Scientist: A lone tryptophan sits on a strand at one end of this site, beside a surface built from helices. The target is an addiction module antitoxin from Pseudomonadota, possibly just one domain of it, and the binder is a nanobody.

Target sequence: MSIKWTKTALASVDDIAGFIAKDNPTRATSFVLELQAAVTKLQAHPGMGRAGRVPGTRELVLHKNYIAIYRVRGDDVEILRLHHAARNL

Starting nanobody: QVQLQESGGGLVQAGGSLRLSCAASGFDGIPLEMGWYRQAPGKEREFVAAIWLGGRTNYADSVKGRFTISRDNAKNTVYLQMNSLKPEDTAVYYCAAIGALGNIPGLYWGQGTQVTVSS

Computed backbone of the complex, before any changes:
Amino acid sequence: MSIKWTKTALASVDDIAGFIAKDNPTRATSFVLELQAAVTKLQAHPGMGRAGRVPGTRELVLHKNYIAIYRVRGDDVEILRLHHAARNL
Amino acid sequence: QVQLQESGGGLVQAGGSLRLSCAASGFDGIPLEMGWYRQAPGKEREFVAAIWLGGRTNYADSVKGRFTISRDNAKNTVYLQMNSLKPEDTAVYYCAAIGALGNIPGLYWGQGTQVTVSS
Repeated sequence: MSIKWTKTALASVDDIAGFIAKDNPTRATSFVLELQAAVTKLQAHPGMGRAGRVPGTRELVLHKNYIAIYRVRGDDVEILRLHHAARNL
Repeated sequence: QVQLQESGGGLVQAGGSLRLSCAASGFDGIPLEMGWYRQAPGKEREFVAAIWLGGRTNYADSVKGRFTISRDNAKNTVYLQMNSLKPEDTAVYYCAAIGALGNIPGLYWGQGTQVTVSS
């Protein structure tokens, strides 16, 4: 399976990194690397997330309070967006 | 093959300026973050500056107001303008980048360029 990041998903990562980097730039870098590593698990295990709220989507908890919304489409896992679970559902 | 190639280092007197460049190649897209770290002899590598794909910049407190990071996405190149240099800025400067978000995540490093600031 290949991982494909949509433009919306990339903007999500940039927003998350920006929020953290205001107080801790090195943590923003390390956190983005943690999010990448968590998403990469979907290459081998595309079904490990839960069924999403929108039919045809799935949700993977990447880190405490952070989730990826994704779908499986052919040989691709498409990452649709990321968000903070408690703030923006 | 991912490569980060630094240039622009050298010897400069205190109060002088240098501009570092880092050209990125072999990424499967535009790096999400590019930045600079430095390591003086006997010290741990430390963060200097970063620029994100959306243009947001961050700096270590020790360089704020003196250093400016910028990027040219068309050339996949990041720059560090270093003004008002101090002997304490003497270090090997490393370019770093978070690779394009895809199947091969990770933080990539250049080989480093020496900056020496004399009294």

How do they meet?

Colleague: Every structure here, and every rise, fall or lack of change in binding, is a computational estimate, not a measurement. Numbering runs sequentially along each chain, without an antibody scheme. The binder's CDR1 and CDR2 loops lie against the helices, while CDR3 stretches toward the target's Trp5.

Scientist: What does L53R do? The binder's Leu53, in CDR2, only grazes target Asp14.

Colleague: Computed binding goes down sharply, and the mutant has no reliable placement on the target. Arginine near an aspartate sounds attractive, but its long side chain may not fit here. The original contact is too slight to explain the loss.

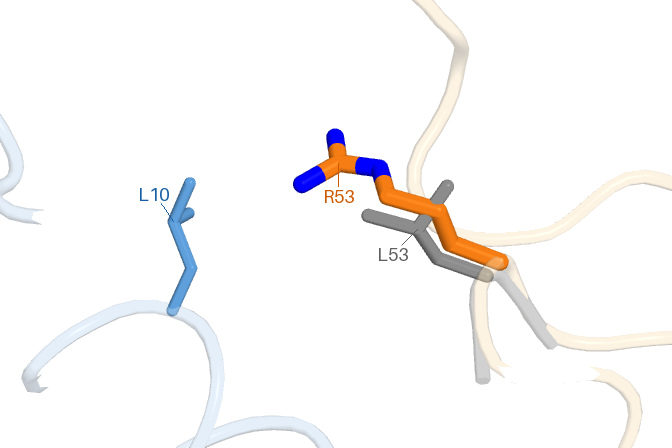
L53R is overlaid on the earlier pose near target Leu10, with the old side chain gray, the new one orange and target residues blue. These views use one predicted model apiece and draw its polar contacts as dashes; the discussion ignores those that don't recur across predictions.

Scientist: In the same loop, Asn58 rests against target Pro25. What about N58Y?

Colleague: Predicted binding is greatly reduced, with no trustworthy model of the complex. Aromatic rings often stack well on proline, but this spot may have room only for something compact.

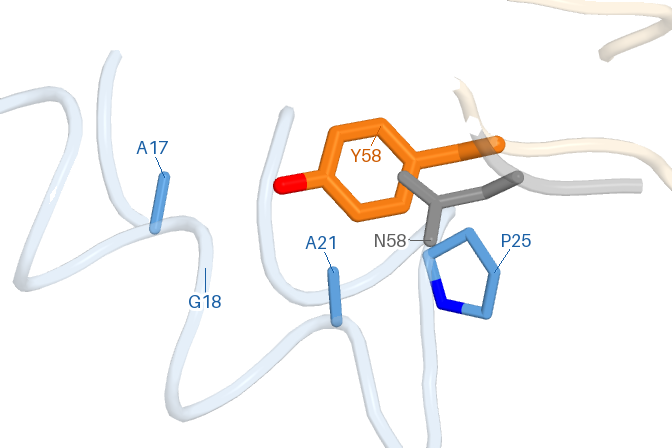
N58Y is shown with target Ala17, Gly18, Ala21 and Pro25.

Scientist: And R56P? The binder's Arg56 lies over target Gly18.

Colleague: Computed binding goes down a long way, and the new contacts are uncertain. Proline removes both the positive charge and the backbone NH while restricting the loop's shape, and any of these could matter.

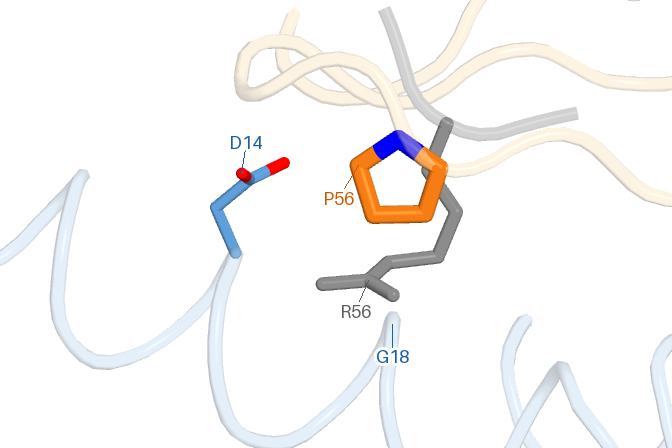
R56P appears beside target Asp14 and Gly18.

Scientist: In CDR3, Leu101 touches the target's Trp5, Leu10 and Gln36. How does L101H fare?

Colleague: There is a large reduction in predicted binding, and no dependable pose emerges. A flat, polar ring is probably a poor substitute for leucine on this mostly greasy patch.

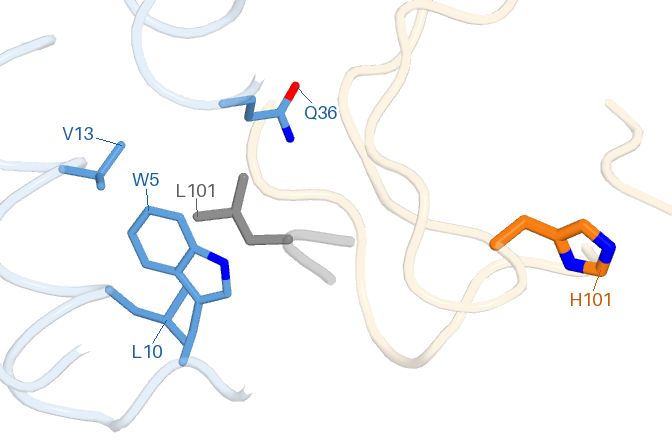
L101H is overlaid on the earlier pose among target Trp5, Leu10, Val13 and Gln36.

Scientist: What happens with L32R, where the CDR1 leucine contacts target Val13?

Colleague: Computed binding goes down steeply. The mutant cannot be placed with confidence, but a plausible cost is burying a charge against valine, which offers nothing to replace the lost water.

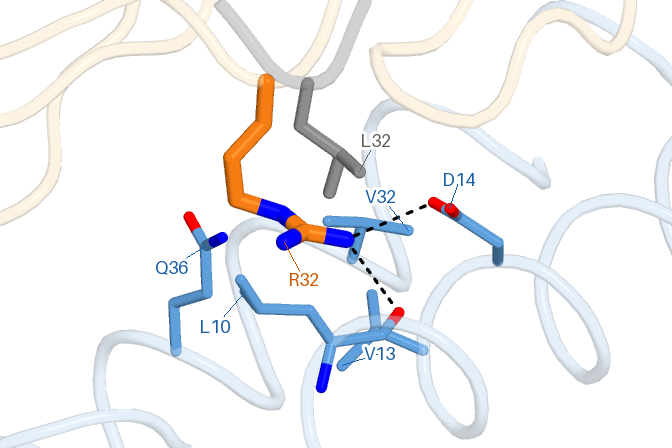
L32R is drawn with target Leu10, Val13, Asp14, Val32 and Gln36.

Scientist: L101F also replaces the leucine lying against target Trp5, Leu10 and Gln36. What follows?

Colleague: Predicted binding is heavily reduced, again without a convincing complex. Since phenylalanine is nonpolar, histidine's polarity is unlikely to be the whole story. Both rings may simply have an unsuitable shape. The starting design remains the incumbent, our best so far.

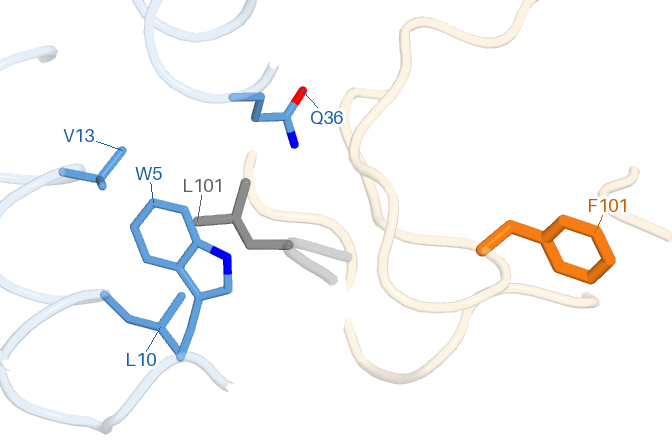
L101F is overlaid on the earlier pose with target Trp5, Leu10, Val13 and Gln36.

Scientist: Further along CDR3, Leu107 leans on target Leu33. What does L107S give?

Colleague: Predicted binding is essentially unchanged, so the incumbent stays. Serine still touches Leu33, and elsewhere the backbone of binder Gly54 gains a hydrogen bond to target Asp14. Leucine's hydrophobic bulk seems dispensable at this position.

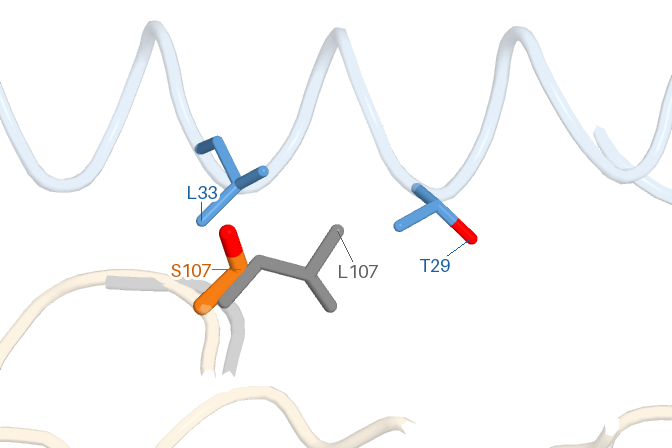
L107S is shown near target Thr29 and Leu33.

Scientist: How about I98L? The binder's Ile98, also in CDR3, meets target Thr29, Val32 and Leu33.

Colleague: Computed binding goes up, and this mutant becomes the incumbent. Leu98 keeps Val32 and Leu33, while binder Leu107 picks up Thr29 and framework Tyr37 reaches target Thr26. The binder's Leu32, Leu101 and Asn103 lose contact with target Val13, Leu10 and Ser2, respectively. Moving the side chain's branch one carbon outward may let the nanobody settle more comfortably against the helix.

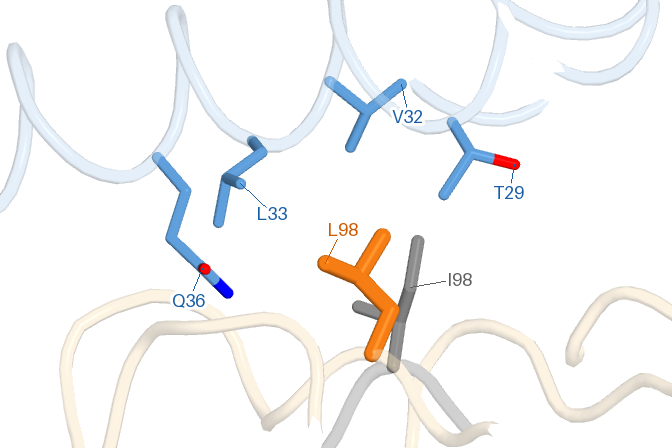
I98L appears with target Thr29, Val32, Leu33 and Gln36.

Scientist: With that carried forward, the binder's Asn103 hydrogen-bonds to target Gln43. What does N103G do?

Colleague: Predicted binding is improved, and the edit is kept. Gly103 only brushes target Thr40 and Gln43, while binder Leu32 gains contact with target Trp5. A smaller residue may let CDR3 turn more easily, which could be worth more than the lost hydrogen bond.

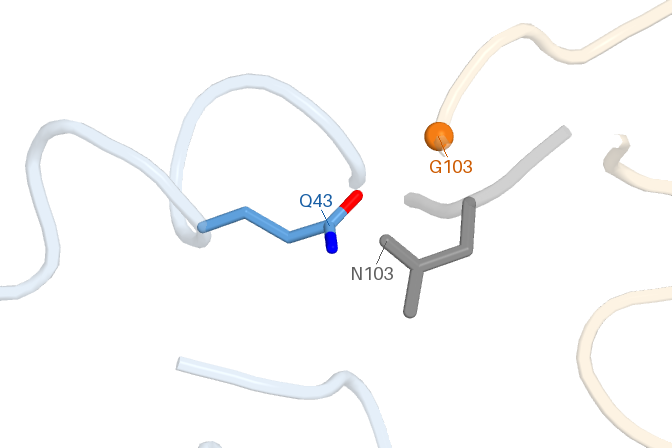
N103G is shown by target Gln43, with the old binder overlaid on the new pose.

Scientist: The binder's Leu107 now sits against target Thr29. What comes of L107Y?

Colleague: Computed binding goes down. Tyrosine keeps the Thr29 contact, and framework Phe47 even gains one with target Thr26, so the contacts don't explain the drop. Given that serine is tolerated in the starting design, the position may accept shrinking more readily than growth.

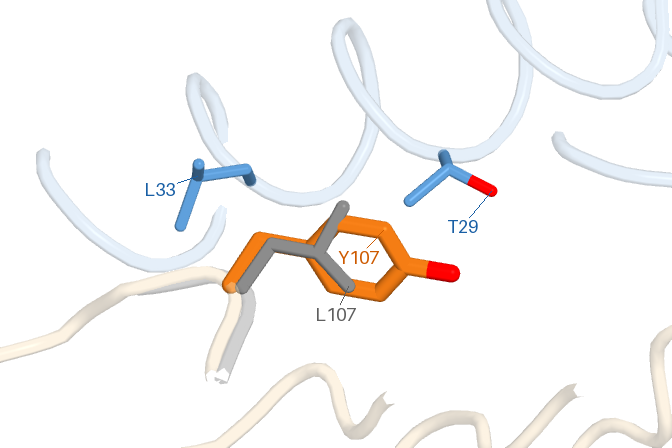
L107Y is drawn beside target Thr29 and Leu33.

Scientist: And R56T? In the incumbent, Arg56 touches target Asp14 and Gly18, hydrogen-bonds with Asp14 and forms a salt bridge with Asp15.

Colleague: Predicted binding is reduced. Threonine hydrogen-bonds to Asp14, but the salt bridge and Gly18 contact disappear. Binder Leu32 trades target Trp5 for Val13, while binder Trp52 and Leu53 lose target Val13 and Leu10. New backbone hydrogen bonds from binder Gly99 and Ala100 to target Gln36 apparently don't compensate. Together with the proline mutant, this suggests that the acidic patch suits arginine's reach and charge.

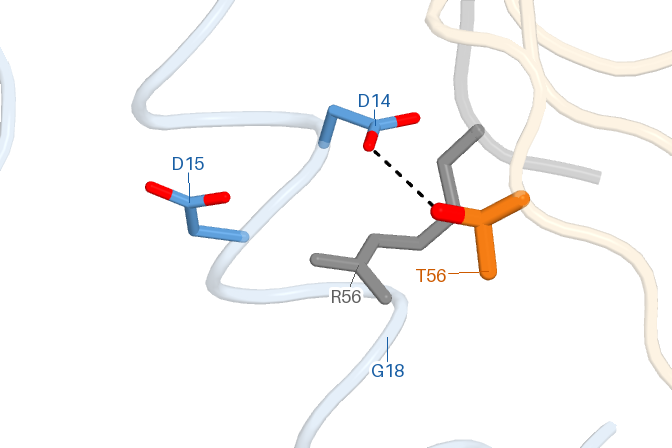
R56T appears with target Asp14, Asp15 and Gly18.

Scientist: In CDR3, Pro105 lies along target Gln36, Ala37 and Thr40. How does P105I fare?

Colleague: Computed binding goes up by a wide margin, making this the incumbent. Ile105 presses against target Trp5 and Gln36, and its backbone hydrogen-bonds to Gln36. Binder Leu32 leaves those residues for target Val13, Phe47 gains target Thr26, and the Leu53 backbone bonds to target Asp14, though binder Glu33 loses its packing against target Thr29. Isoleucine offers a nonpolar surface for the tryptophan ring and a backbone NH that proline lacks. Either or both may account for the gain.

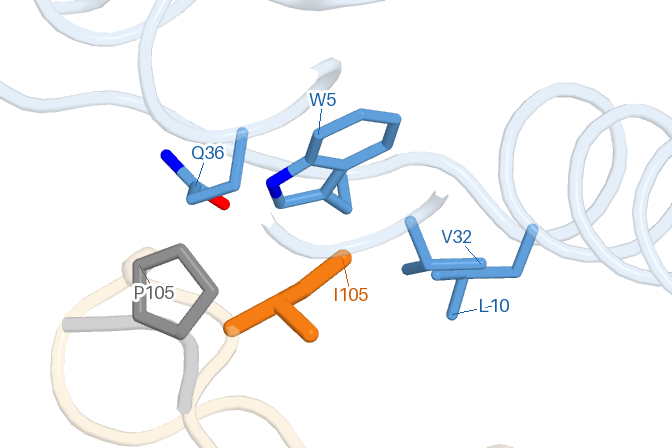
P105I is shown with target Trp5, Leu10, Val32 and Gln36, the old binder overlaid on the new pose.

Scientist: The binder's Leu98 now contacts target Thr29, Val32 and Leu33. What about L98Y?

Colleague: Predicted binding is strongly reduced, and the mutant's position on the target is unresolved. Tyrosine's long, rigid, hydroxyl-tipped side chain probably overfills the space that leucine occupies.

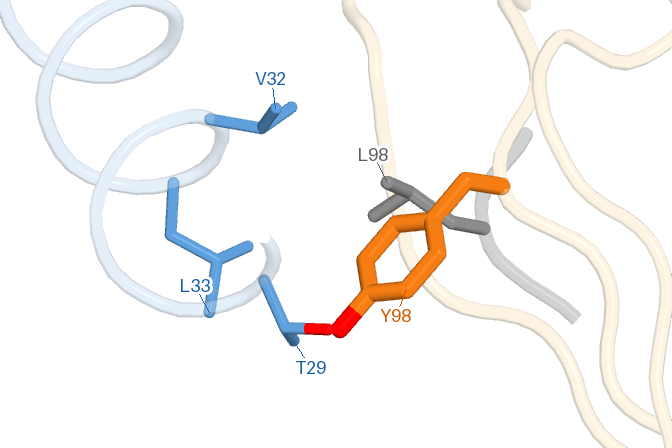
L98Y is drawn against target Thr29, Val32 and Leu33.

Scientist: In CDR1, Glu33 hydrogen-bonds to target Thr29. What does E33H do?

Colleague: Computed binding goes down a great deal. Histidine scarcely reaches Thr29, and the hydrogen bond is gone. Framework Tyr37 and Phe47 both lose target Thr26, although binder Trp52 gains target Ala21. Glutamate is a good acceptor for threonine's hydroxyl, and that link may hold the neighboring framework against the helix.

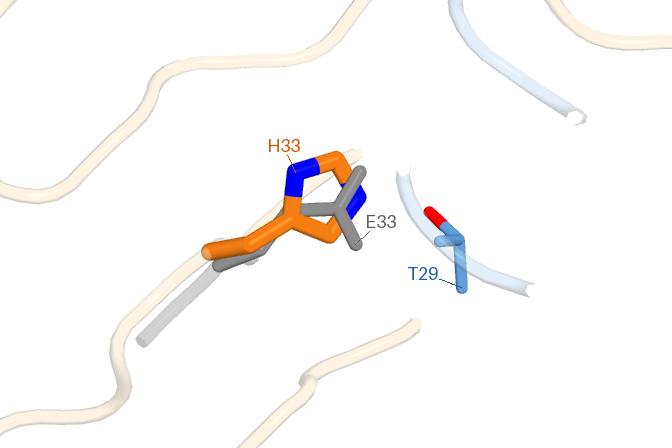
E33H appears next to target Thr29.

Scientist: The backbone of binder Gly103 now hydrogen-bonds to target Trp5. What happens with G103S?

Colleague: Predicted binding is about unchanged, and the incumbent keeps glycine. Serine preserves that bond, touches target Ile3 and adds hydrogen bonds to the Ile3 backbone and target Gln43, while binder Ile104 loses target Gln36. The new bonds may do little more than replace bonds to water. Smallness, which both residues share, seems to be what counts.

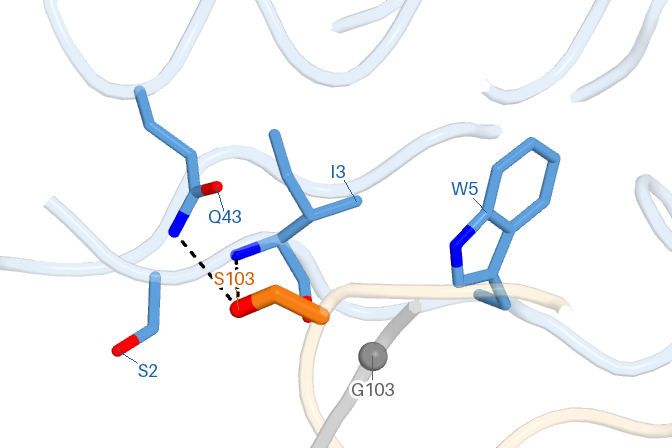
G103S is shown among target Ser2, Ile3, Trp5 and Gln43.

Scientist: L98I restores the original binder residue where leucine touches target Thr29, Val32 and Leu33. What is the result?

Colleague: Computed binding goes down, so leucine stays. Isoleucine retains only Thr29, binder Glu33 loses its hydrogen bond to that residue, and framework Tyr37 and Phe47 part from target Thr26. Leucine is thus preferred in both backgrounds, suggesting that the branch position affects how this whole face sits.

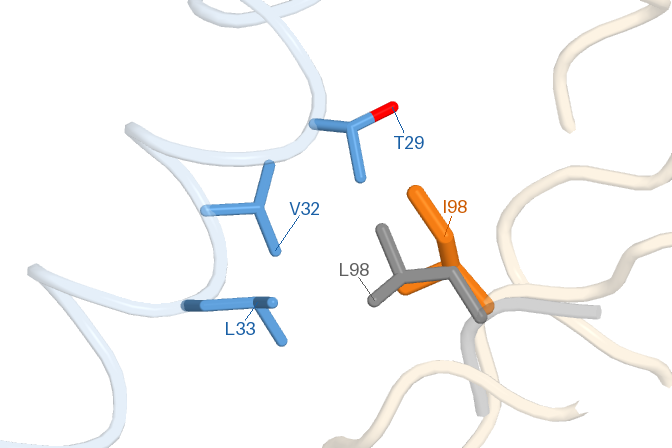
L98I is drawn with target Thr29, Val32 and Leu33.

Scientist: Which design comes out best overall?

Colleague: The incumbent carrying I98L/N103G/P105I, with every edit in CDR3. Its predicted binding is greatly improved over the start, and its interface is modelled with confidence.

Final nanobody: QVQLQESGGGLVQAGGSLRLSCAASGFDGIPLEMGWYRQAPGKEREFVAAIWLGGRTNYADSVKGRFTISRDNAKNTVYLQMNSLKPEDTAVYYCAALGALGGIIGLYWGQGTQVTVSS

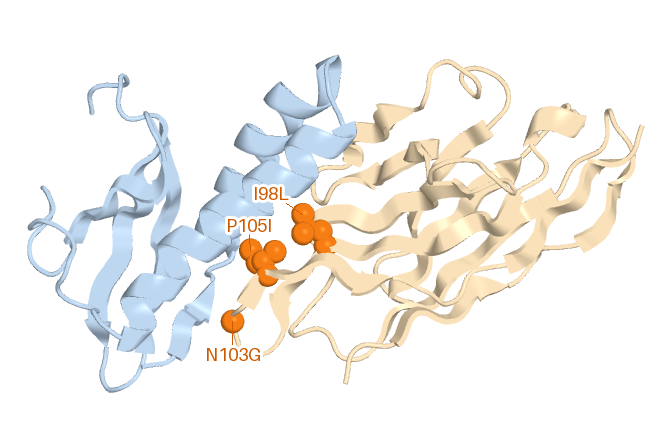
The whole final complex shows the target in pale blue and the binder in pale orange, with side chains that differ from the start as orange spheres.

Scientist: So what does this target want from a binder?

Colleague: The predictions favor aliphatic side chains of particular shapes: leucine at binder position 98 against target Thr29, Val32 and Leu33, and isoleucine at 105 against target Trp5, with a backbone hydrogen bond to Gln36. Binder position 103 does best small, as glycine or serine, and 107 tolerates leucine or serine.

They also favor keeping binder Glu33 bonded to target Thr29, and binder Arg56 paired with target Asp14 and Asp15. Nonpolar Leu32 on the binder covers target Leu10 and Val13, while its compact Asn58 fits by target Ala21 and Pro25. The binder's Tyr37, Phe47 and Trp52 add aromatic packing, though no mutant tests them.

The things to avoid are rings at binder positions 33, 58, 98, 101 and 107, arginine at 32 or 53, and proline or threonine at 56. Each of those tried reduces predicted binding, and on this surface a close fit seems to count for more than added bulk or extra side-chain hydrogen bonds.